# Reading the interface between a minibinder and a Flavobacteriales cyclase

The starting design is a 64-residue minibinder that lays two helices against a cyclase from Flavobacteriales, or possibly one domain of it.

Target sequence: MSYKISREILLKAPREKVWKTYRDYLPELAKTMKTVDKIEVVKREKVENGFRIKNKWKISGGLPNSIQKIAPARLLSYYDNAFWDESRWVCDFVEKPIDDNGVYKCVGQNIFEEIDNNTRLIISFELIIYPEKIPAVPGFLKRALVSKIEKIISKEVVKNLASTAKHVEEFIHTKE

Starting design: NIYLDMIKEVNIQAGEVLAALAENNARGISDDDPSNDALDERLLELVVLFMALWDMYEEQKARQ

Here is the predicted structure of the unmutated complex.
């Protein structure tokens, strides 16, 4: 099953600056983000048209406080595999659980368009939850549950992606 | 097994939340309406609780 979502956001900064800041400064940006504990660069490779970057994200928010205390560590972390394609100004990304259990996958792209001296960021992605990988839930409940959770999580993910972009904008402005 | 019993209760409560959301939709309240925010949050909490209980069950089973 899956849920697709997209959002547009205007960033008041030049495209190349936004692109390089977003691509290269996530570990530093994480220090200012309330819902993020840290972002680690696991691997960074220069390729023909840009970079392939694998990041590990550890989140610290977005769950109710009472549940966050008991949330398994595997829920709070994920891998982000990204291709930053400089020929298109598009970042293609895939996010997966760190324990590789195959329960979910997020596939998407960030498109960076230049508008005058500003950047139009188009965020789009598809969250896919694999109900056959979920144990101990009755089948009649499972399909309805997965459909609703995909929608709920996708709305939170797009908010977090837009928030990350605004932190990039803020970071650029503090360096001016 | 206590963890499996708790999971059954969590599934029952998740079903009740889904039924409440479906009733709101039948009354013309869109999925995006803020009046659903508490139900959406509760459903997410139940999912996280399920995942924690399943992990506890798996840990217990692995020690046996």
């Amino acid at each position: 099953m899956s849920y697709k979502i997209s959002r547009e956001i205007l960033l008041k900064a030049p495209r190349e600056k936004v692109w390089k800041t977003y691509r290269d400064y996530l570990p530093e940006l994480a220090k200012t983000m309330k819902t993020v504990d840290k972002i680690e660069v696991v691997k960074r490779e220069k390729v023909e048209n840009g970079f392939r970057i694998k990041n590990k994200w550890k989140i610290s928010g977005g769950l109710p406080n009472s549940i966050q205390k008991i949330a398994p560590a595997r829920l709070l972390s994920y891998y982000d595999n990204a291709f930053w394609d400089e020929s298109r100004w598009v970042c293609d990304f895939v996010e997966k659980p760190i324990d590789d259990n195959g329960v979910y996958k997020c596939v998407g792209q960030n498109i960076f368009e230049e508008i005058d001296n500003n950047t139009r960021l188009i965020i789009s992605f598809e969250l896919i939850i694999y109900p056959e990988k979920i144990p101990a839930v009755p089948g009649f409940l499972k399909r309805a549950l997965v459909s609703k959770i995909e929608k709920i999580i996708s709305k939170e993910v797009v908010k977090n992606l837009a928030s990350t972009a605004k932190h990039v904008e803020e970071f650029i402005h503090t360096k001016e | 097994n206590i963890y499996l019993d708790m999971i059954k209760e969590v599934n029952i409560q998740a079903g009740e939340v889904l039924a409440a959301l479906a009733e709101n939709n039948a009354r013309g309240i869109s999925d995006d309406d803020p009046s659903n925010d508490a139900l959406d949050e509760r459903l997410l909490e139940l999912v996280v609780l399920f995942m924690a209980l399943w992990d506890m069950y798996e840990e217990q089973k692995a020690r046996q």

Binder helix 2 crosses a largely hydrophobic surface that includes target Ile67, Leu75 and Ile149, while helix 1 runs beside target Leu141 to Lys148. Binder aspartates form salt bridges with target Arg74, Lys151 and Lys155. Nothing here is measured: structures and outcomes alike are computed predictions. Each trial modifies the running best, initially this design.

## 1. p.Glu45Met

Binder Glu45, on helix 2, rests against target Ile67. Once methionine is introduced, the design is predicted to become neither a tighter nor a weaker binder, so the swap is not kept. Met45 also meets Ile67, suggesting that this contact needs no charge.

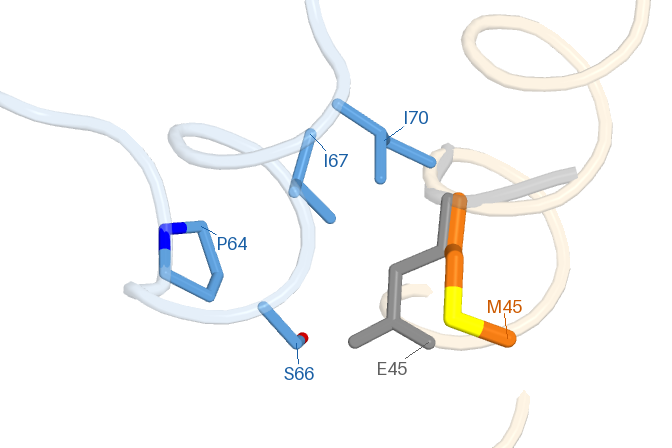
p.Glu45Met near target Pro64, Ile67 and Ile70, with the old side chain gray, the new one orange and target residues blue. These views use one predicted model apiece and draw its polar contacts as dashes; only those that persist from model to model count as bonds in the text.

## 2. p.Asp32Glu

Binder Asp32, in a loop, forms a salt bridge with target Lys155. The predicted affinity with glutamate roughly equals that of the running best, which stands. The bridge survives, the loop presumably accommodating the extra methylene.

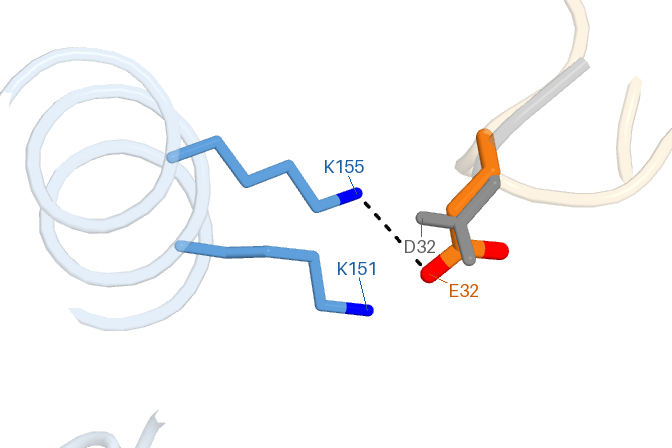
p.Asp32Glu with target Lys151 and Lys155.

## 3. p.Leu49Trp

Binder Leu49, on helix 2, only grazes target Ile70. Tryptophan here is predicted to make a poorer binder than the running best and is dropped. It sits more fully against Ile70, so the contacts do not explain the decline.

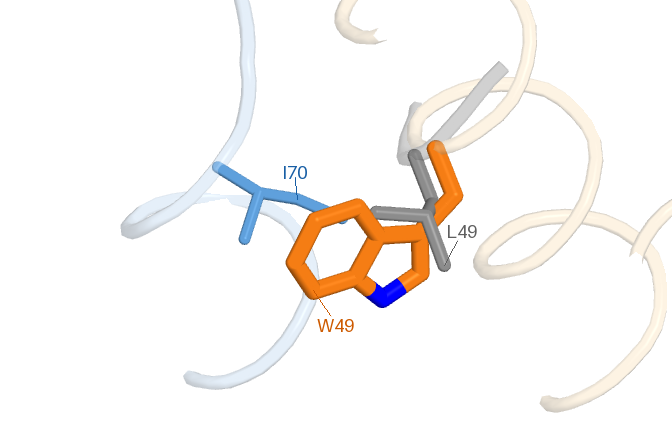
p.Leu49Trp beside target Ile70.

## 4. p.Asn11Phe

Binder Asn11, on helix 1, hydrogen-bonds to the backbone of target Ala136 and touches target Val137, Pro138 and Leu141. If this swap were made, binding would be expected to stay about the same, so asparagine remains. The ring covers the same residues, perhaps compensating for the lost hydrogen bond, while binder Phe50 loses contact with Ala136.

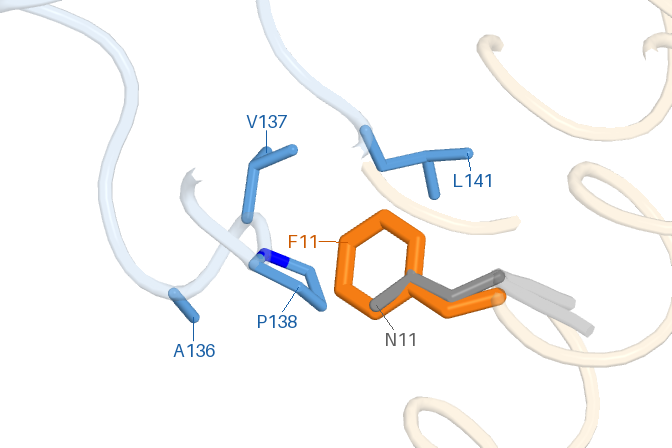
p.Asn11Phe with target Ala136, Val137, Pro138 and Leu141.

## 5. p.Met51Phe

Binder Met51, on helix 2, leans on target Leu75. Relative to the running best, phenylalanine strengthens the modelled association and is carried forward. Phe51 keeps the same partner, and a rigid ring may fill this hydrophobic patch better than a flexible chain.

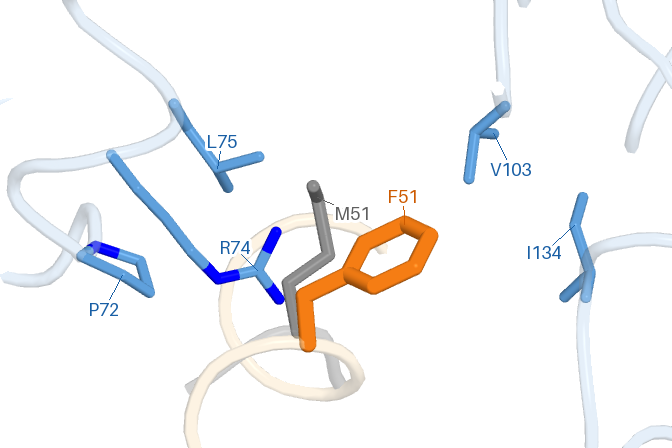
p.Met51Phe among target Pro72, Leu75, Val103 and Ile134.

## 6. p.Asn11Ile, p.Asp40Asn and p.Glu45Gly

Binder Asn11 hydrogen-bonds to target Ala136. On binder helix 2, Asp40 pairs with target Lys148 and touches target Ile152, while Glu45 meets target Ile67. With these swaps, the binder is predicted to bind less tightly, and none is kept.

The hydrogen bond and salt bridge disappear, Gly45 scarcely reaches the target, and binder Trp54 loses target Ala136. Glycine also tends to destabilize helices, but no single swap can be blamed.

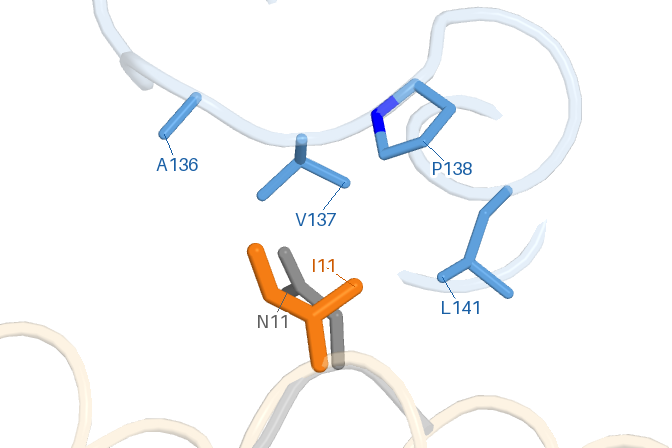
p.Asn11Ile with target Ala136, Val137, Pro138 and Leu141.

## 7. p.Leu44Glu

Binder Leu44, on helix 2, contacts target Ile67 and Ile153. Once glutamate is introduced, the design is predicted to become a far weaker binder, so leucine stays. The variant cannot be placed reliably on the target, plausibly because burying a charge among isoleucines strips away its water without offering a partner.

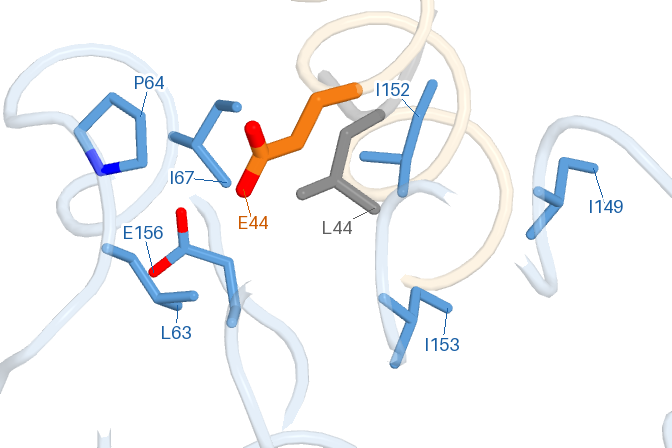
p.Leu44Glu among target Ile67, Ile149, Ile152 and Ile153.

## 8. p.Leu18Val

Binder Leu18, on helix 1, nestles against target Ala144, Leu145 and Lys148. The computed affinity with valine trails far behind that of the running best, and the swap is discarded. Val18 only brushes target Leu141 and Ala144. Helix 2 loses contacts too, including the bridge from binder Asp40 to target Lys148. Leucine's longer reach probably helps seat both helices.

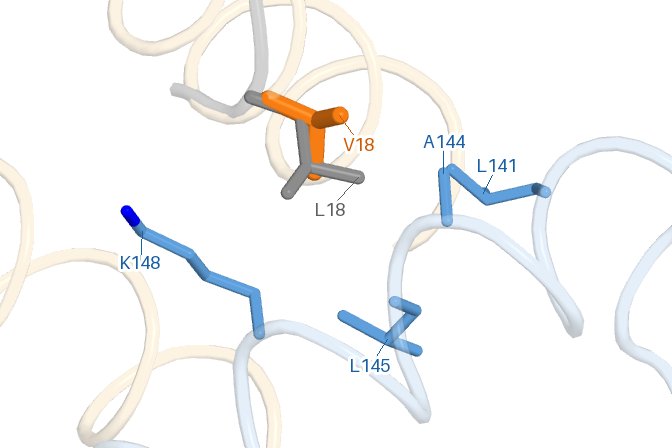
p.Leu18Val with target Leu141, Ala144, Leu145 and Lys148.

## 9. p.Ala14Met, p.Leu44Tyr and p.Val47Leu

Binder Ala14, on helix 1, hardly reaches target Leu145. Binder Leu44 meets target Ile67 and Ile153, and Val47, a turn along, meets target Leu145 and Ile149. Together the swaps are predicted to make a poorer binder and are set aside.

Met14 now engages Leu145, but Leu47 lets it go, and Tyr44 trades the isoleucines for target Leu63. The larger side chains may crowd the interface, though their effects cannot be separated.

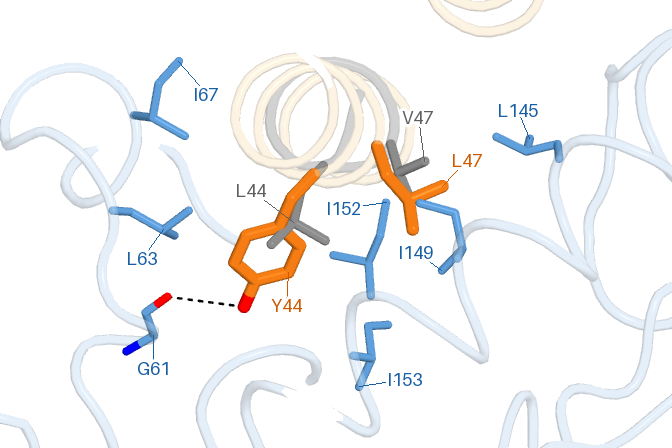
p.Leu44Tyr and p.Val47Leu with target Leu63, Ile67, Leu145, Ile149 and Ile153.

## 10. p.Glu41Tyr

Binder Glu41, on helix 2, lies against target Pro64. If tyrosine took its place, predicted binding would be essentially untouched, so the running best stands. Tyr41 leaves Pro64 and merely skims target Glu156, suggesting that the proline contact is dispensable.

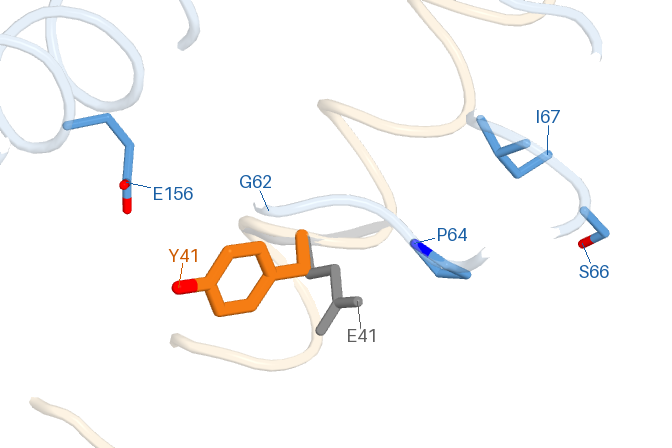
p.Glu41Tyr near target Pro64 and Glu156.

## 11. p.Glu41Lys

The same binder glutamate, beside target Pro64, now becomes lysine. Relative to the running best, this weakens the modelled association and is not adopted. Lys41 makes only glancing contact with target Gly62. Other helix 2 residues gain contacts, but binder Asn11 loses its hydrogen bond and its hold on target Val137 and Pro138, hinting that the whole binder shifts.

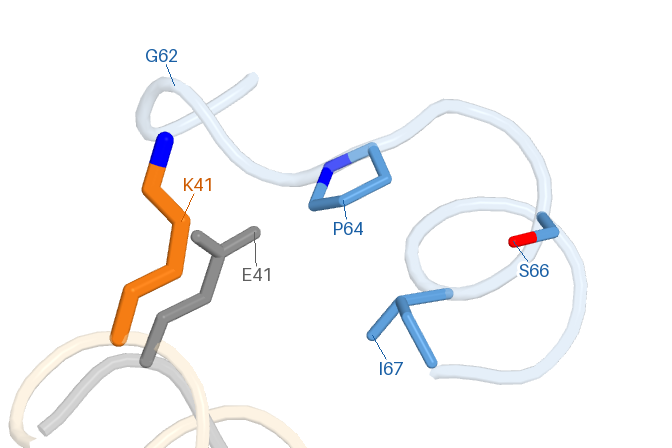
p.Glu41Lys near target Gly62 and Pro64.

## 12. p.Phe50His

Binder Phe50, on helix 2, covers the target loop from Ile134 to Val137. With histidine, the binder is predicted to bind more tightly and becomes the running best. His50 touches target Ala136 and hydrogen-bonds to the backbone of target Pro135. Satisfying that backbone carbonyl, which phenylalanine cannot do, may outweigh the nonpolar contact lost here and at binder Asn11 and Leu44.

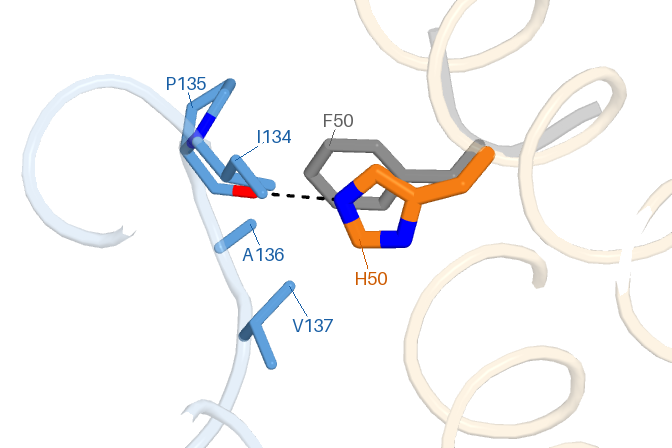
p.Phe50His with target Ile134, Pro135, Ala136 and Val137.

## 13. p.Asp32Glu

Binder Asp32 still pairs with target Lys155. Once glutamate is introduced into this newer background, predicted binding is neither tighter nor weaker, and aspartate stays. Glu32 keeps the bridge and also lies along the lysine, apparently to little benefit.

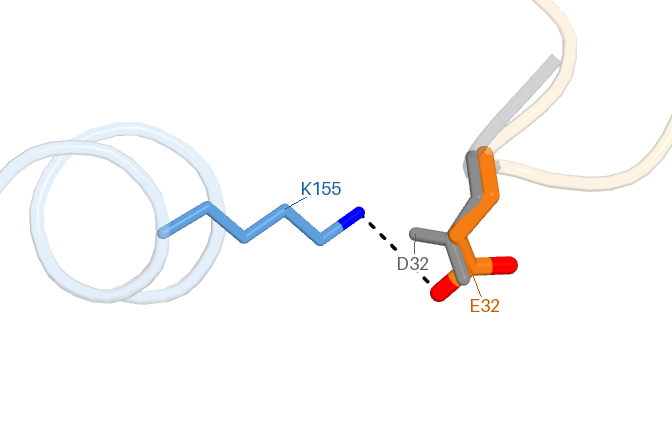
p.Asp32Glu beside target Lys155.

## 14. p.Asp32Ser, p.Asp40Leu and p.Phe51Trp

Binder Asp32 bridges to target Lys155, binder Asp40 touches target Ile152, and binder Phe51 meets target Leu75 and Ile134. The expected affinity with these swaps falls far below that of the running best, and all are dropped. No dependable arrangement of the complex emerges. Removing acids near target lysines could hurt, as could tryptophan's bulk, but the trial isolates neither.

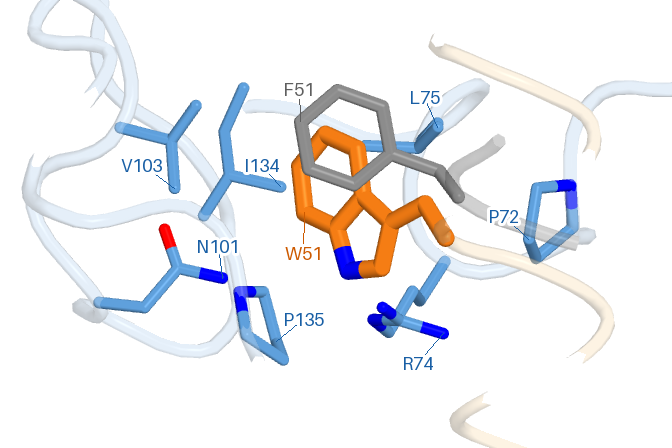
p.Phe51Trp among target Pro72, Leu75, Val103 and Ile134.

## 15. p.Trp54Gln

Binder Trp54, on helix 2, lies over target Pro135 and Ala136. Glutamine here is predicted to make a poorer binder, so tryptophan remains. Gln54 retains only Pro135, suggesting that the broad indole ring covers this loop better.

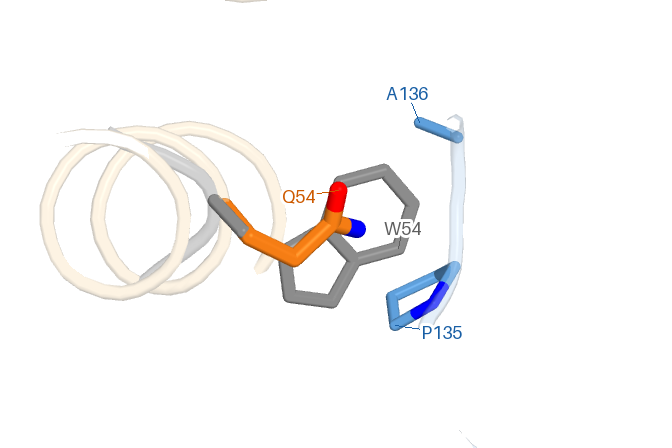
p.Trp54Gln with target Pro135 and Ala136.

## 16. p.Leu21Ser, p.Asp37Lys and p.Glu41Lys

Binder Leu21, on helix 1, touches target Lys148. On binder helix 2, Asp37 has no lasting partner and Glu41 meets target Pro64. If these swaps were made, binding would be expected to improve, and all are carried forward.

Ser21 largely withdraws from Lys148, Lys37 stays free, and Lys41 holds Pro64. Binder Asp31 takes over the bridge to target Lys155 from binder Asp32. Binder Phe51 gains target Val103 and Pro72, while binder Ala52 loses the latter. Since p.Glu41Lys alone was unfavorable in an earlier background, its effect may depend on context, or its companions may outweigh it.

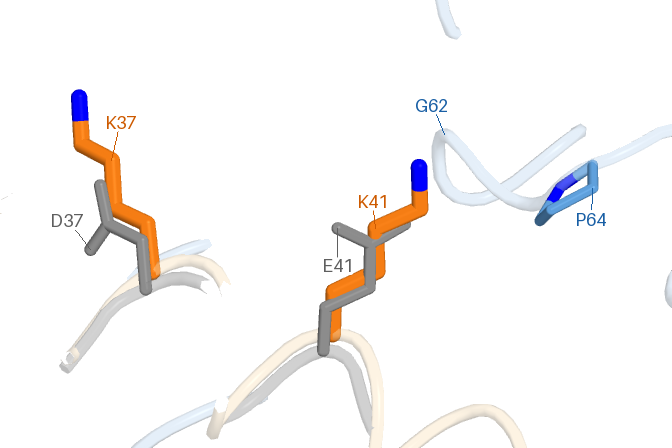
p.Glu41Lys and p.Asp37Lys with target Gly62 and Pro64.

## 17. p.Asn11Met

Binder Asn11 hydrogen-bonds to target Ala136 and touches target Pro138 and Leu141. Relative to the running best, methionine does not appreciably alter the modelled association and is not kept. Met11 gives up the bond but adds target Val137, and binder Leu18 gains Leu141. As with phenylalanine, nonpolar contact seems to compensate.

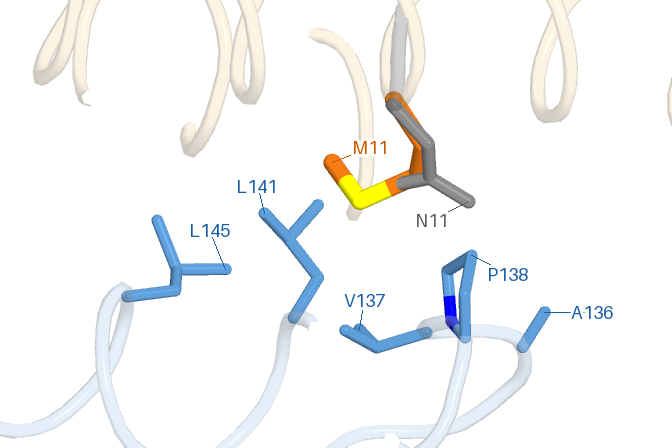
p.Asn11Met with target Ala136, Val137, Pro138 and Leu141.

## The overall best design

The best design comes from trial 16: NIYLDMIKEVNIQAGEVLAASAENNARGISDDDPSNKALDKRLLELVVLHFALWDMYEEQKARQ

It carries p.Leu21Ser, p.Asp37Lys, p.Glu41Lys, p.Phe50His and p.Met51Phe. It is predicted to bind far better than the start, and its interface is modelled with confidence.

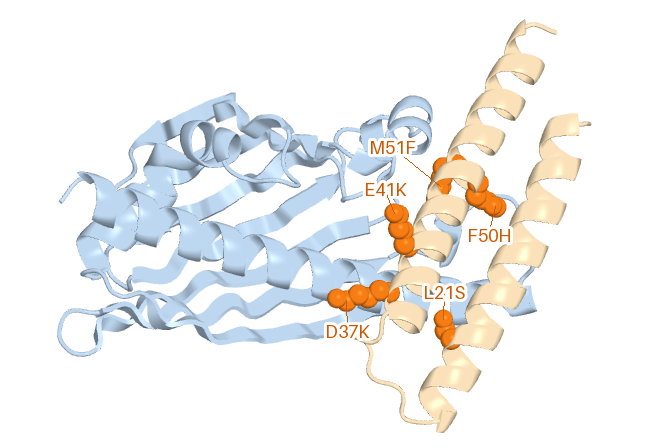
The final complex, with the target pale blue, the binder pale orange and side chains that differ from the start as orange spheres.

## What this target wants

The predictions favor a closely fitted hydrophobic center, with leucine at binder position 18 against target Leu145 and at 44 against target Ile153. Binder Leu43, Val47 and Val48 extend that surface, though none is varied alone. Further along binder helix 2, they favor rings with distinct jobs: Phe51 in the patch around target Leu75, His50 bonding to the backbone of target Pro135, and Trp54 covering the same loop.

At the rim, binder Asp31, Asp40 and Asp55 pair with the target's basic residues, although their individual worth is untested. Binder position 11 tolerates phenylalanine or methionine, 32 glutamate and 45 methionine, all without predicted gain. Binder Ser21, Lys37 and Lys41 are supported only as a set.

Among single swaps, the predictions argue most strongly against burying an acid at binder position 44 or shortening 18 to valine. They also disfavor tryptophan at 49 and glutamine at 54.